# Fitting a minibinder to a bacterial DNA transformation protein

A tryptophan on one of the target's helices is the landmark of this binding site, which also includes small nonpolar side chains, charged residues and stretches of loop. The target belongs to the group of DNA transformation proteins and their relatives from Gammaproteobacteria, and its sequence may represent a single domain.

Target sequence: MTASASQKDQDLLELRNLGMASVNILRAIGINTYQDLAQVGAVEAYRRIKARGIHVSKVMLYALQGALMDVHWNDLSPSLKAQLVAEAESPAVSAVEAQ

Starting minibinder, 79 residues: NSRLYTEKELMDMIEERAAQIYEAGGYKSFLSSLEIIAEEALEDLAPKLESEKNKKLLKKMVKKFVKLYKKNPYFIFFN

Here is the predicted structure of the unmutated complex.
């Protein structure tokens, strides 16, 4: 059986909310594992997808955050959804990306 | 006497409801079922709006939703 300590190194396809289409998009922007996604964060990953000219709805943003939290995207609280959207629409630069 | 919704608010509502419908409905592909899903989203959302002005705007935005996602094949789905 998979040990719980190794779940962070799992392929994106094993994460909640993510299927082949979303995983293929993430891989195209250099995000290949849970650890990659966690380091980039859901908001920055979503912004990078849109910067590639790929039109995705805000459901993708919720799906990415839920994948990191192991929570179904539709079960994110309304306040968390609003915060994610506000961050995604802010002109503020992510310090993580700058490194 | 409800306030007027913006186009952005309605599009966000449509997109979220459409994703819920798609996920629950067992559809083989979002694109091939887009118009059915959009009509279901309209049927679900319209009763929640009180004014005819908002309902008319919602109908307009559902048409824009279909047009947008027919042109942009990258609508992302779970699984």

Every structure and effect described here comes from computation, not measurement. Each mutant is made from, and compared with, the best design so far, called the working design. All replacements are in the binder.

## E15I, A19Y and F78L

In the binder's first helix, E15 rests against target S57 and A19 against target V59 and W73. F78, in the C-terminal loop, meets target N17, V59 and W73. Do these replacements make a better or a worse predicted binder?

Prediction: A far worse one. The mutant cannot be placed reliably on the target, so its contacts are unknown, and no single replacement can be blamed.

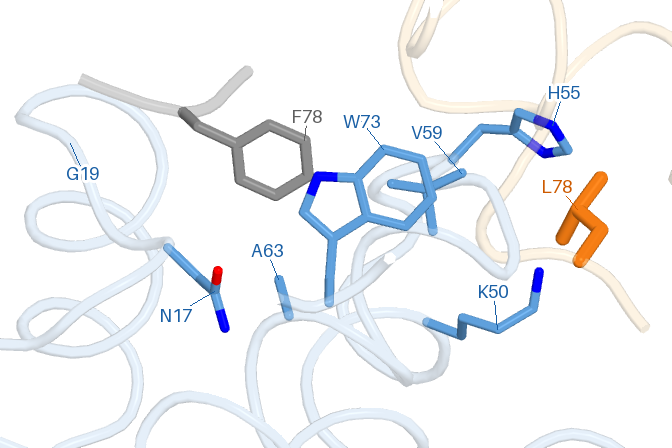
F78L overlaid on the earlier pose near target N17, V59 and W73, with the old side chain gray, the new one orange and target residues blue. Here and below, any dashes link polar atoms that lie close in one sampled model; some don't hold up in repeat predictions, and the text doesn't count them.

## E23H

Binder E23, in the first helix, hydrogen-bonds to target H72 and W73. Might a histidine here weaken predicted binding?

Prediction: Yes, it weakens it. No dependable bound arrangement emerges. Histidine can form hydrogen bonds, but its ring probably cannot reproduce the reach and charge of glutamate's two oxygens.

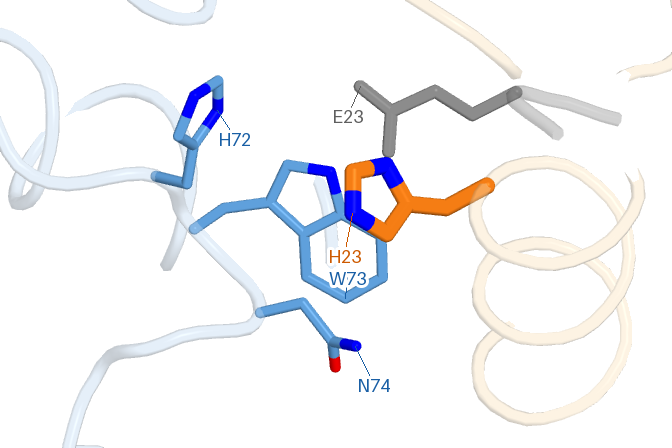
E23H with target H72, W73 and N74.

## E15I

This time the only change is to binder E15, the first-helix neighbor of target S57. Is isoleucine a gain, a loss or a wash?

Prediction: A large loss. The binding geometry becomes uncertain, perhaps because a branched, nonpolar side chain suits this polar spot poorly. E15I alone could account for the first mutant's result, which leaves A19Y and F78L unjudged.

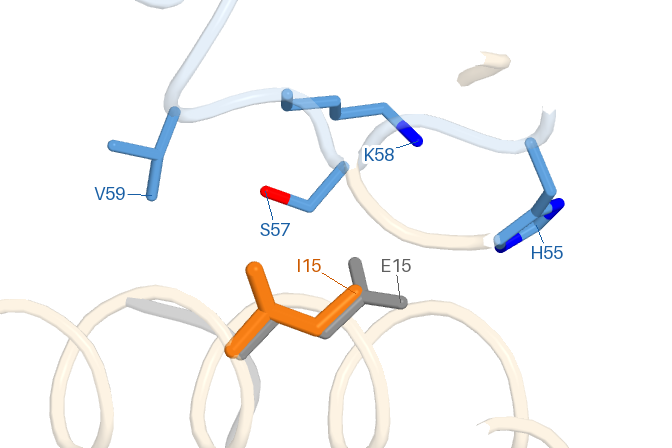
E15I overlaid on the earlier pose near target S57, K58 and V59.

## E16Y, Q20W and I76Q

Binder E16 forms a salt bridge with target K81, Q20 hydrogen-bonds to target N74, and both of these first-helix residues lie against target W73. Binder loop residue I76 grazes target A21. Imagine all three replaced: how does the expected affinity compare?

Prediction: Far lower. The mutant has no well-defined position on the target. Two bulky aromatics may disrupt the polar contacts around target W73, though the three effects cannot be separated.

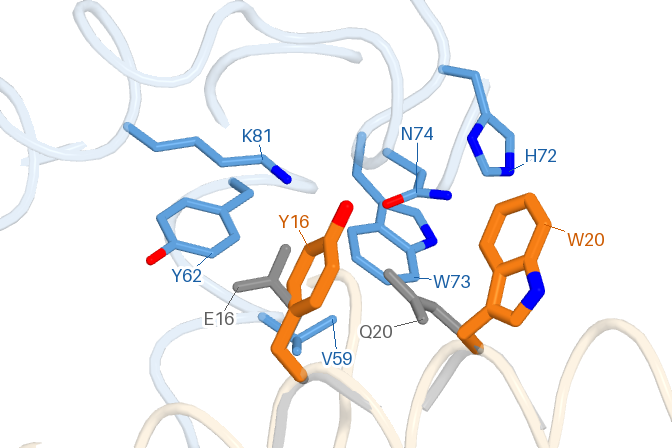
E16Y and Q20W overlaid on the earlier pose near target W73, N74 and K81.

## Y74F

Binder loop residue Y74 leans on target I54. Does removing its hydroxyl reduce predicted affinity?

Prediction: No, it stays about the same, and the replacement is not kept. F74 only brushes target I54, H55 and V56, while binder F78 picks up contact with target L18. The hydroxyl appears dispensable.

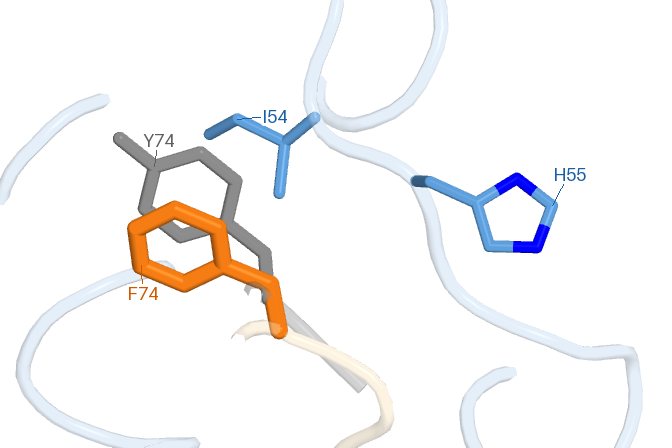
Y74F with target I54 and H55.

## A19G, E23M and L68M

In the binder's first helix, A19 sits against target V59 and W73, and E23 hydrogen-bonds to target H72 and W73. L68, in the third helix, touches target H55. Would you expect a better or a worse binder from these replacements?

Prediction: A much worse one, with no trustworthy placement on the target. Glycine may loosen the helix, and methionine cannot reproduce glutamate's hydrogen bonds, but neither explanation is tested separately.

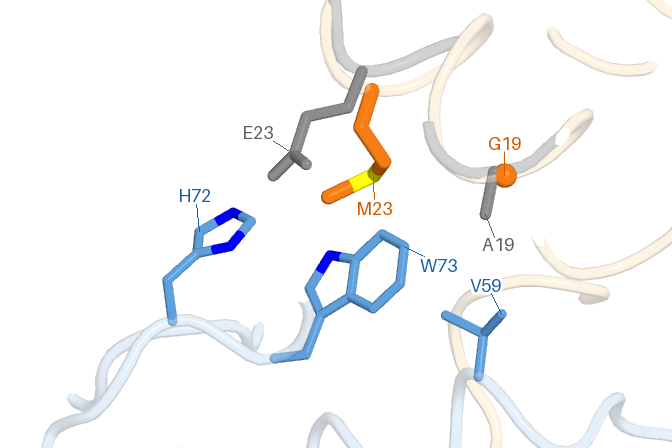
E23M and A19G overlaid on the earlier pose near target V59, H72 and W73.

## E16D

From the first helix, binder E16 lies along target W73 and pairs with target K81. Aspartate keeps the charge but is one carbon shorter. Is the mutant predicted to bind more weakly?

Prediction: Yes, far more weakly. The complex is too uncertain for its contacts to be read. Negative charge alone is evidently insufficient, and the side chain probably needs glutamate's length to reach the lysine.

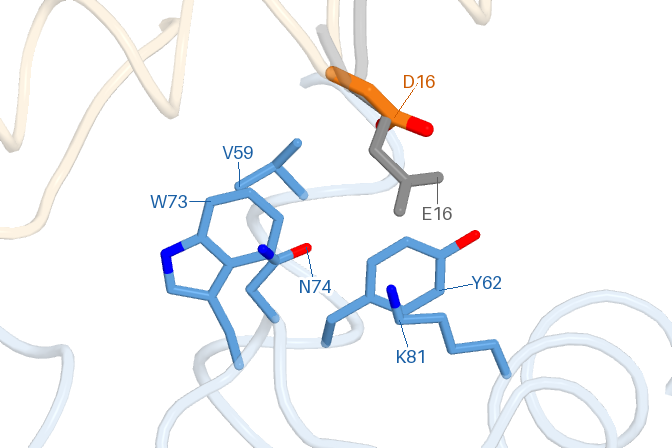
E16D with target Y62, W73 and K81.

## K8E

Binder K8, early in the first helix, forms a salt bridge with target E89 but also sits near the positive charge of target K58. Is reversing its charge a gain, a loss or a wash?

Prediction: A gain, and K8E enters the working design. E8 now pairs with target K58 and has target E89 as its like-charged neighbor. Each version has one attraction and one repulsion, so K58, which also pairs with binder D12, seems the more influential partner.

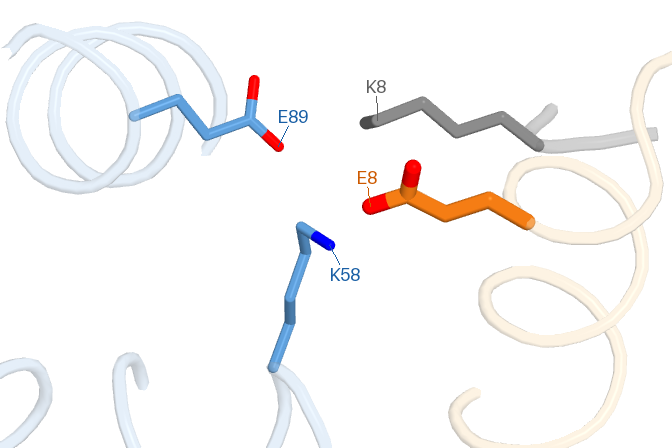
K8E with target K58 and E89.

## A19L

The methyl group of binder A19, in the first helix, fits against target V59 and W73. Picture the working design with leucine there. How does its modelled affinity compare?

Prediction: Lower. L19 keeps both partners, and binder E16 gains contact with target V59. However, the binder's loop loses the hydrogen bonds from N72 to target H55 and from F77 to target G19, along with Y74's contact with target I25. The larger side chain may shift the binder enough to unseat that loop.

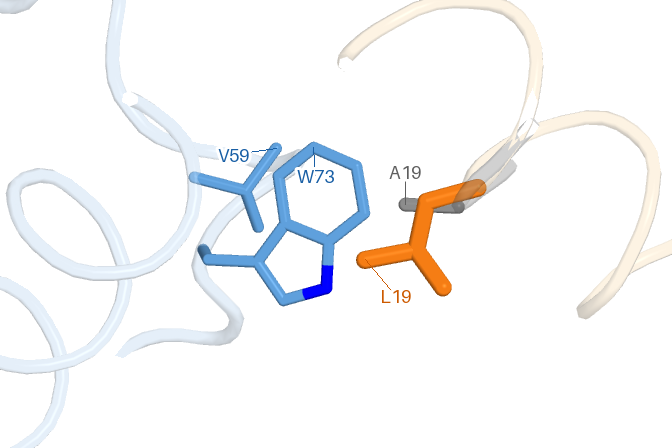
A19L with target V59 and W73.

## E43S, P47S and F77P

Binder E43 and P47, in the second helix, make no lasting contact with the target. Loop residue F77 hydrogen-bonds through its backbone to target G19 and S22 and nestles against target S22, I25, V56 and M60. Do these replacements reduce predicted affinity?

Prediction: No, they raise it, and all three are carried forward. P77 keeps both backbone bonds and now rests on target V59, M60 and A63, while the serines stay off the interface. Proline may stiffen the loop and suit this nonpolar patch, and removing P47 may steady the second helix. The credit cannot be divided.

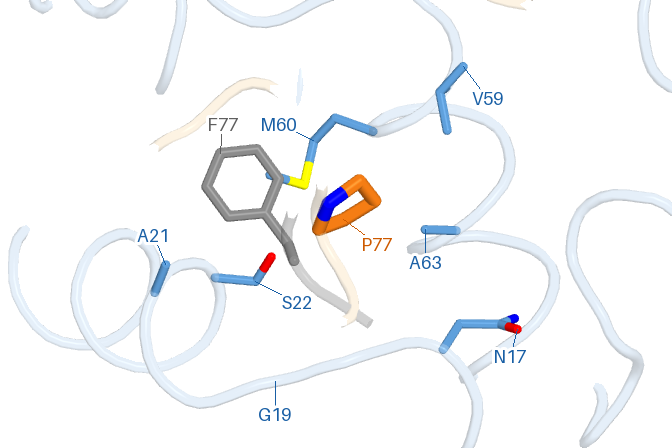
F77P with target G19, S22, V59, M60 and A63.

## V62T

Binder V62, in the third helix, has no regular partner on the target. Does threonine make the predicted binder better or worse?

Prediction: Neither; it stays comparable, and valine is retained. T62 also stays clear of the target, and its similar size and shape probably make it easy to accommodate.

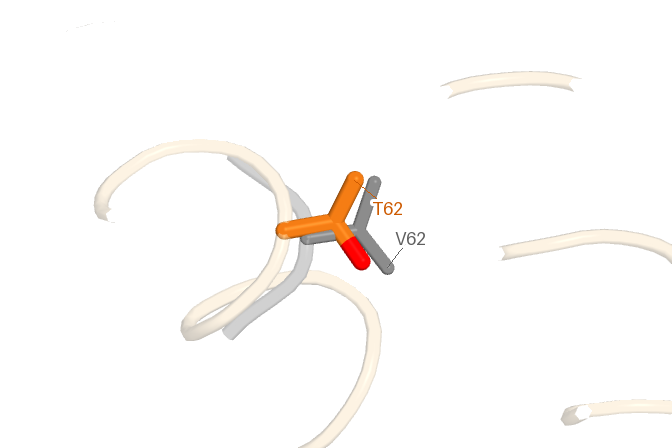
V62T, with no target residue near enough to show.

## E15A, E16G and N79Q

In the binder's first helix, E15 touches target S57, and E16 engages target W73 and K81. The terminal N79 skims target G19, M20 and A21. Might these replacements weaken computed binding?

Prediction: Yes, greatly. A15 and G16 keep only glancing contacts, and the salt bridge to target K81 disappears, although Q79 adds a backbone hydrogen bond with target M20. Removing the glutamates is the likely cause, given E15I and E16D, but this mutant does not isolate it.

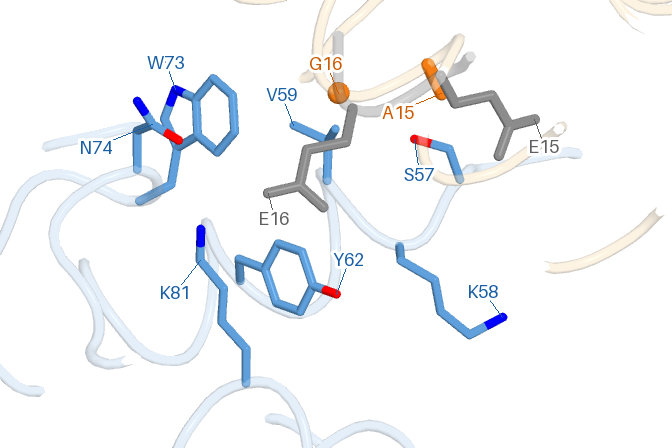
E16G and E15A with target S57, V59, W73 and K81.

## E16M, P77H and F78S

Binder E16 links the first helix to target W73 and K81. In the binder's loop, P77 bonds to target G19 and S22 and covers target V59, M60 and A63, while F78 meets target N17 and W73. Taken together, are the replacements a gain, a loss or a wash?

Prediction: A heavy loss. M16 touches target Y62 and W73 but cannot form a salt bridge, H77 holds on to target G19 alone, and S78 scarcely reaches target N17. Binder E23 and I76 gain packing against target W73 and V59, respectively, while binder F75 leaves target S57. Lost charge pairing and lost nonpolar contact may both contribute.

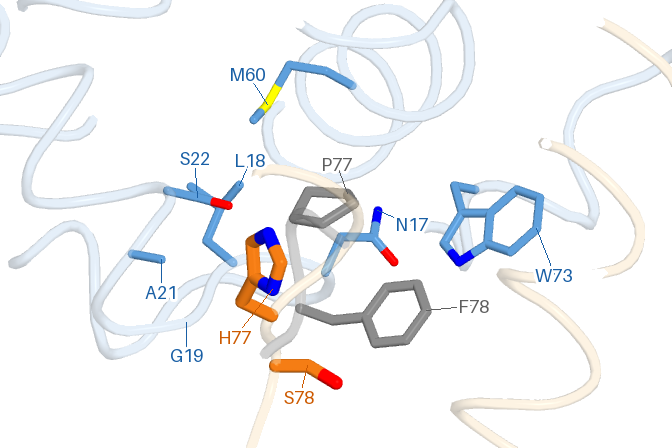
P77H and F78S with target N17, G19, S22, M60 and W73.

## Y69F

In the working design, third-helix residue Y69 makes only faint contact with target H55, V56 and S57. Imagine it without its hydroxyl. How does the expected affinity compare?

Prediction: Higher, so Y69F joins the working design. F69 itself has no consistent target contact. Binder E16 gains packing and a hydrogen bond with target Y62, and binder N72 gains a backbone hydrogen bond to target H55. Meanwhile, binder E15 slips off target S57, and binder Y74 off target I25 and I54. The benefit seems indirect, perhaps arising as the helix and loop resettle.

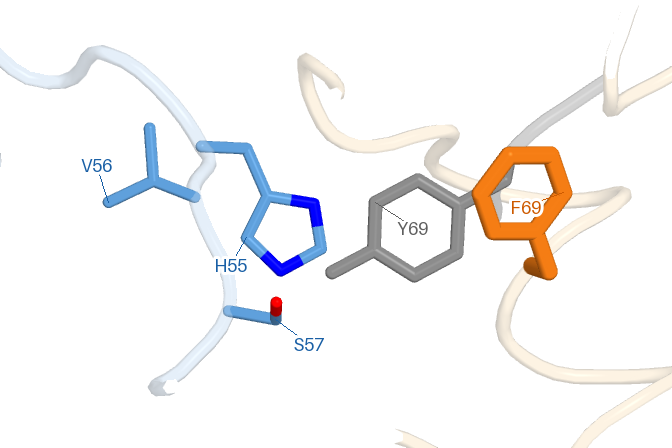
Y69F with target H55, V56 and S57.

## K55I, K59E and M61Q

Binder K55, K59 and M61 lie in the third helix, and none consistently touches the target. Does replacing them reduce predicted affinity?

Prediction: Yes, sharply. The new residues also stay off the target. Binder E16 trades target Y62 for W73, and binder E23 loses its packing against target H72, while binder E15 and F78 regain target S57 and N17, respectively. These shifts do not clearly explain so large a drop. A disturbed fold or a more negative overall charge could be involved.

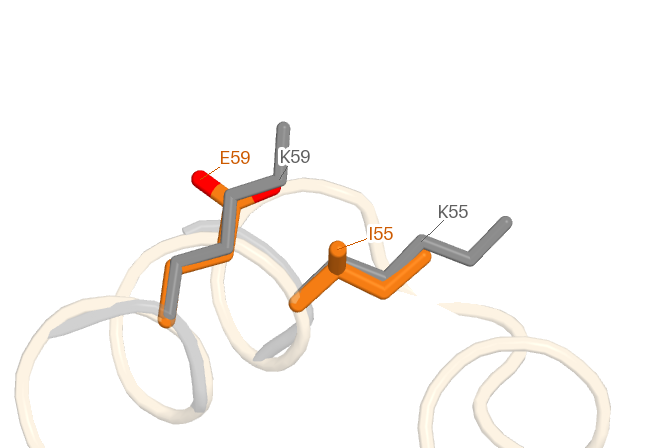
K55I and K59E, with the earlier binder overlaid on the new pose and no target residue near enough to show.

## F78T

The ring of binder loop residue F78 lies against target W73. Would you expect threonine to give a better or a worse binder?

Prediction: A far worse one. T78 still touches target W73 and adds a backbone hydrogen bond with target N17. Binder E16 and E23 gain packing against target W73, but E16 loses target Y62 and E23 no longer rests on target H72. A small polar side chain probably cannot replace the broad nonpolar surface of the ring.

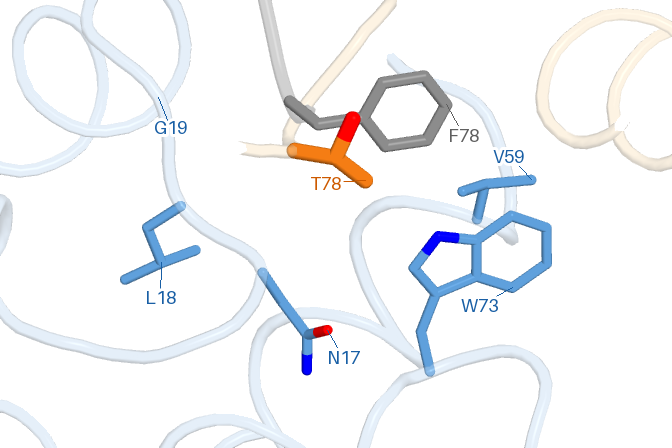
F78T with target N17, V59 and W73.

## Q20N

Binder Q20, in the first helix, lies against target W73 and N74 and hydrogen-bonds to the latter. Is the shorter amide of asparagine predicted to weaken binding?

Prediction: Yes, by a wide margin. N20 keeps the hydrogen bond and its contact with target W73, but no longer fits snugly against target N74. Binder P73 also loses a backbone hydrogen bond to target H55. Holding the same partner with a shorter side chain may pull the binder out of position.

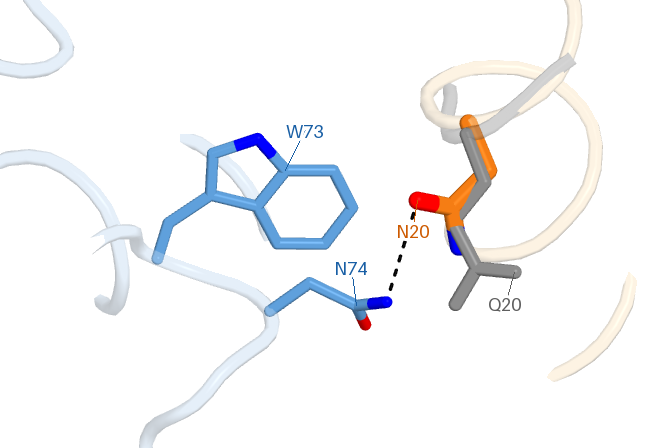
Q20N with target W73 and N74.

## The final design

The best design overall is the Y69F mutant, which also carries K8E, E43S, P47S and F77P. It is predicted to bind far better than the starting design, and its interface is modelled with confidence.

Final sequence: NSRLYTEEELMDMIEERAAQIYEAGGYKSFLSSLEIIAEEALSDLASKLESEKNKKLLKKMVKKFVKLFKKNPYFIPFN

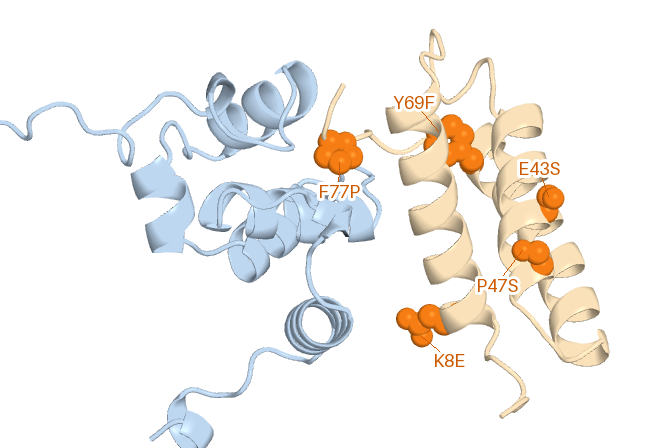
The final complex, with the target pale blue, the binder pale orange and the side chains that differ from the start as orange spheres.

## What this target wants from a binder

The predictions favor a helix that offers acids to the target's lysines: binder E8 and D12 for target K58, and binder E16 for target K81 and Y62. Around target H72, W73 and N74, they favor long polar side chains at binder Q20 and E23, with a small alanine at position 19 against target V59 and W73.

They also favor a loop that hydrogen-bonds through its backbone to target G19, M20, S22 and H55 and adds nonpolar contact. Binder Y74 and F75 cover the target stretch from I54 to S57, binder P77 sits on target V59, M60 and A63, and binder F78 supplies a ring for target W73. The support for P77 comes only in combination with two other replacements. At binder position 69, phenylalanine is preferred to tyrosine.

In the binder, the predictions argue against shortening E16 or Q20, or placing isoleucine at 15, leucine at 19, histidine at 23 or threonine at 78. Changes away from the interface also call for care, since K55I, K59E and M61Q together sharply lower predicted binding without any steady contact with the target.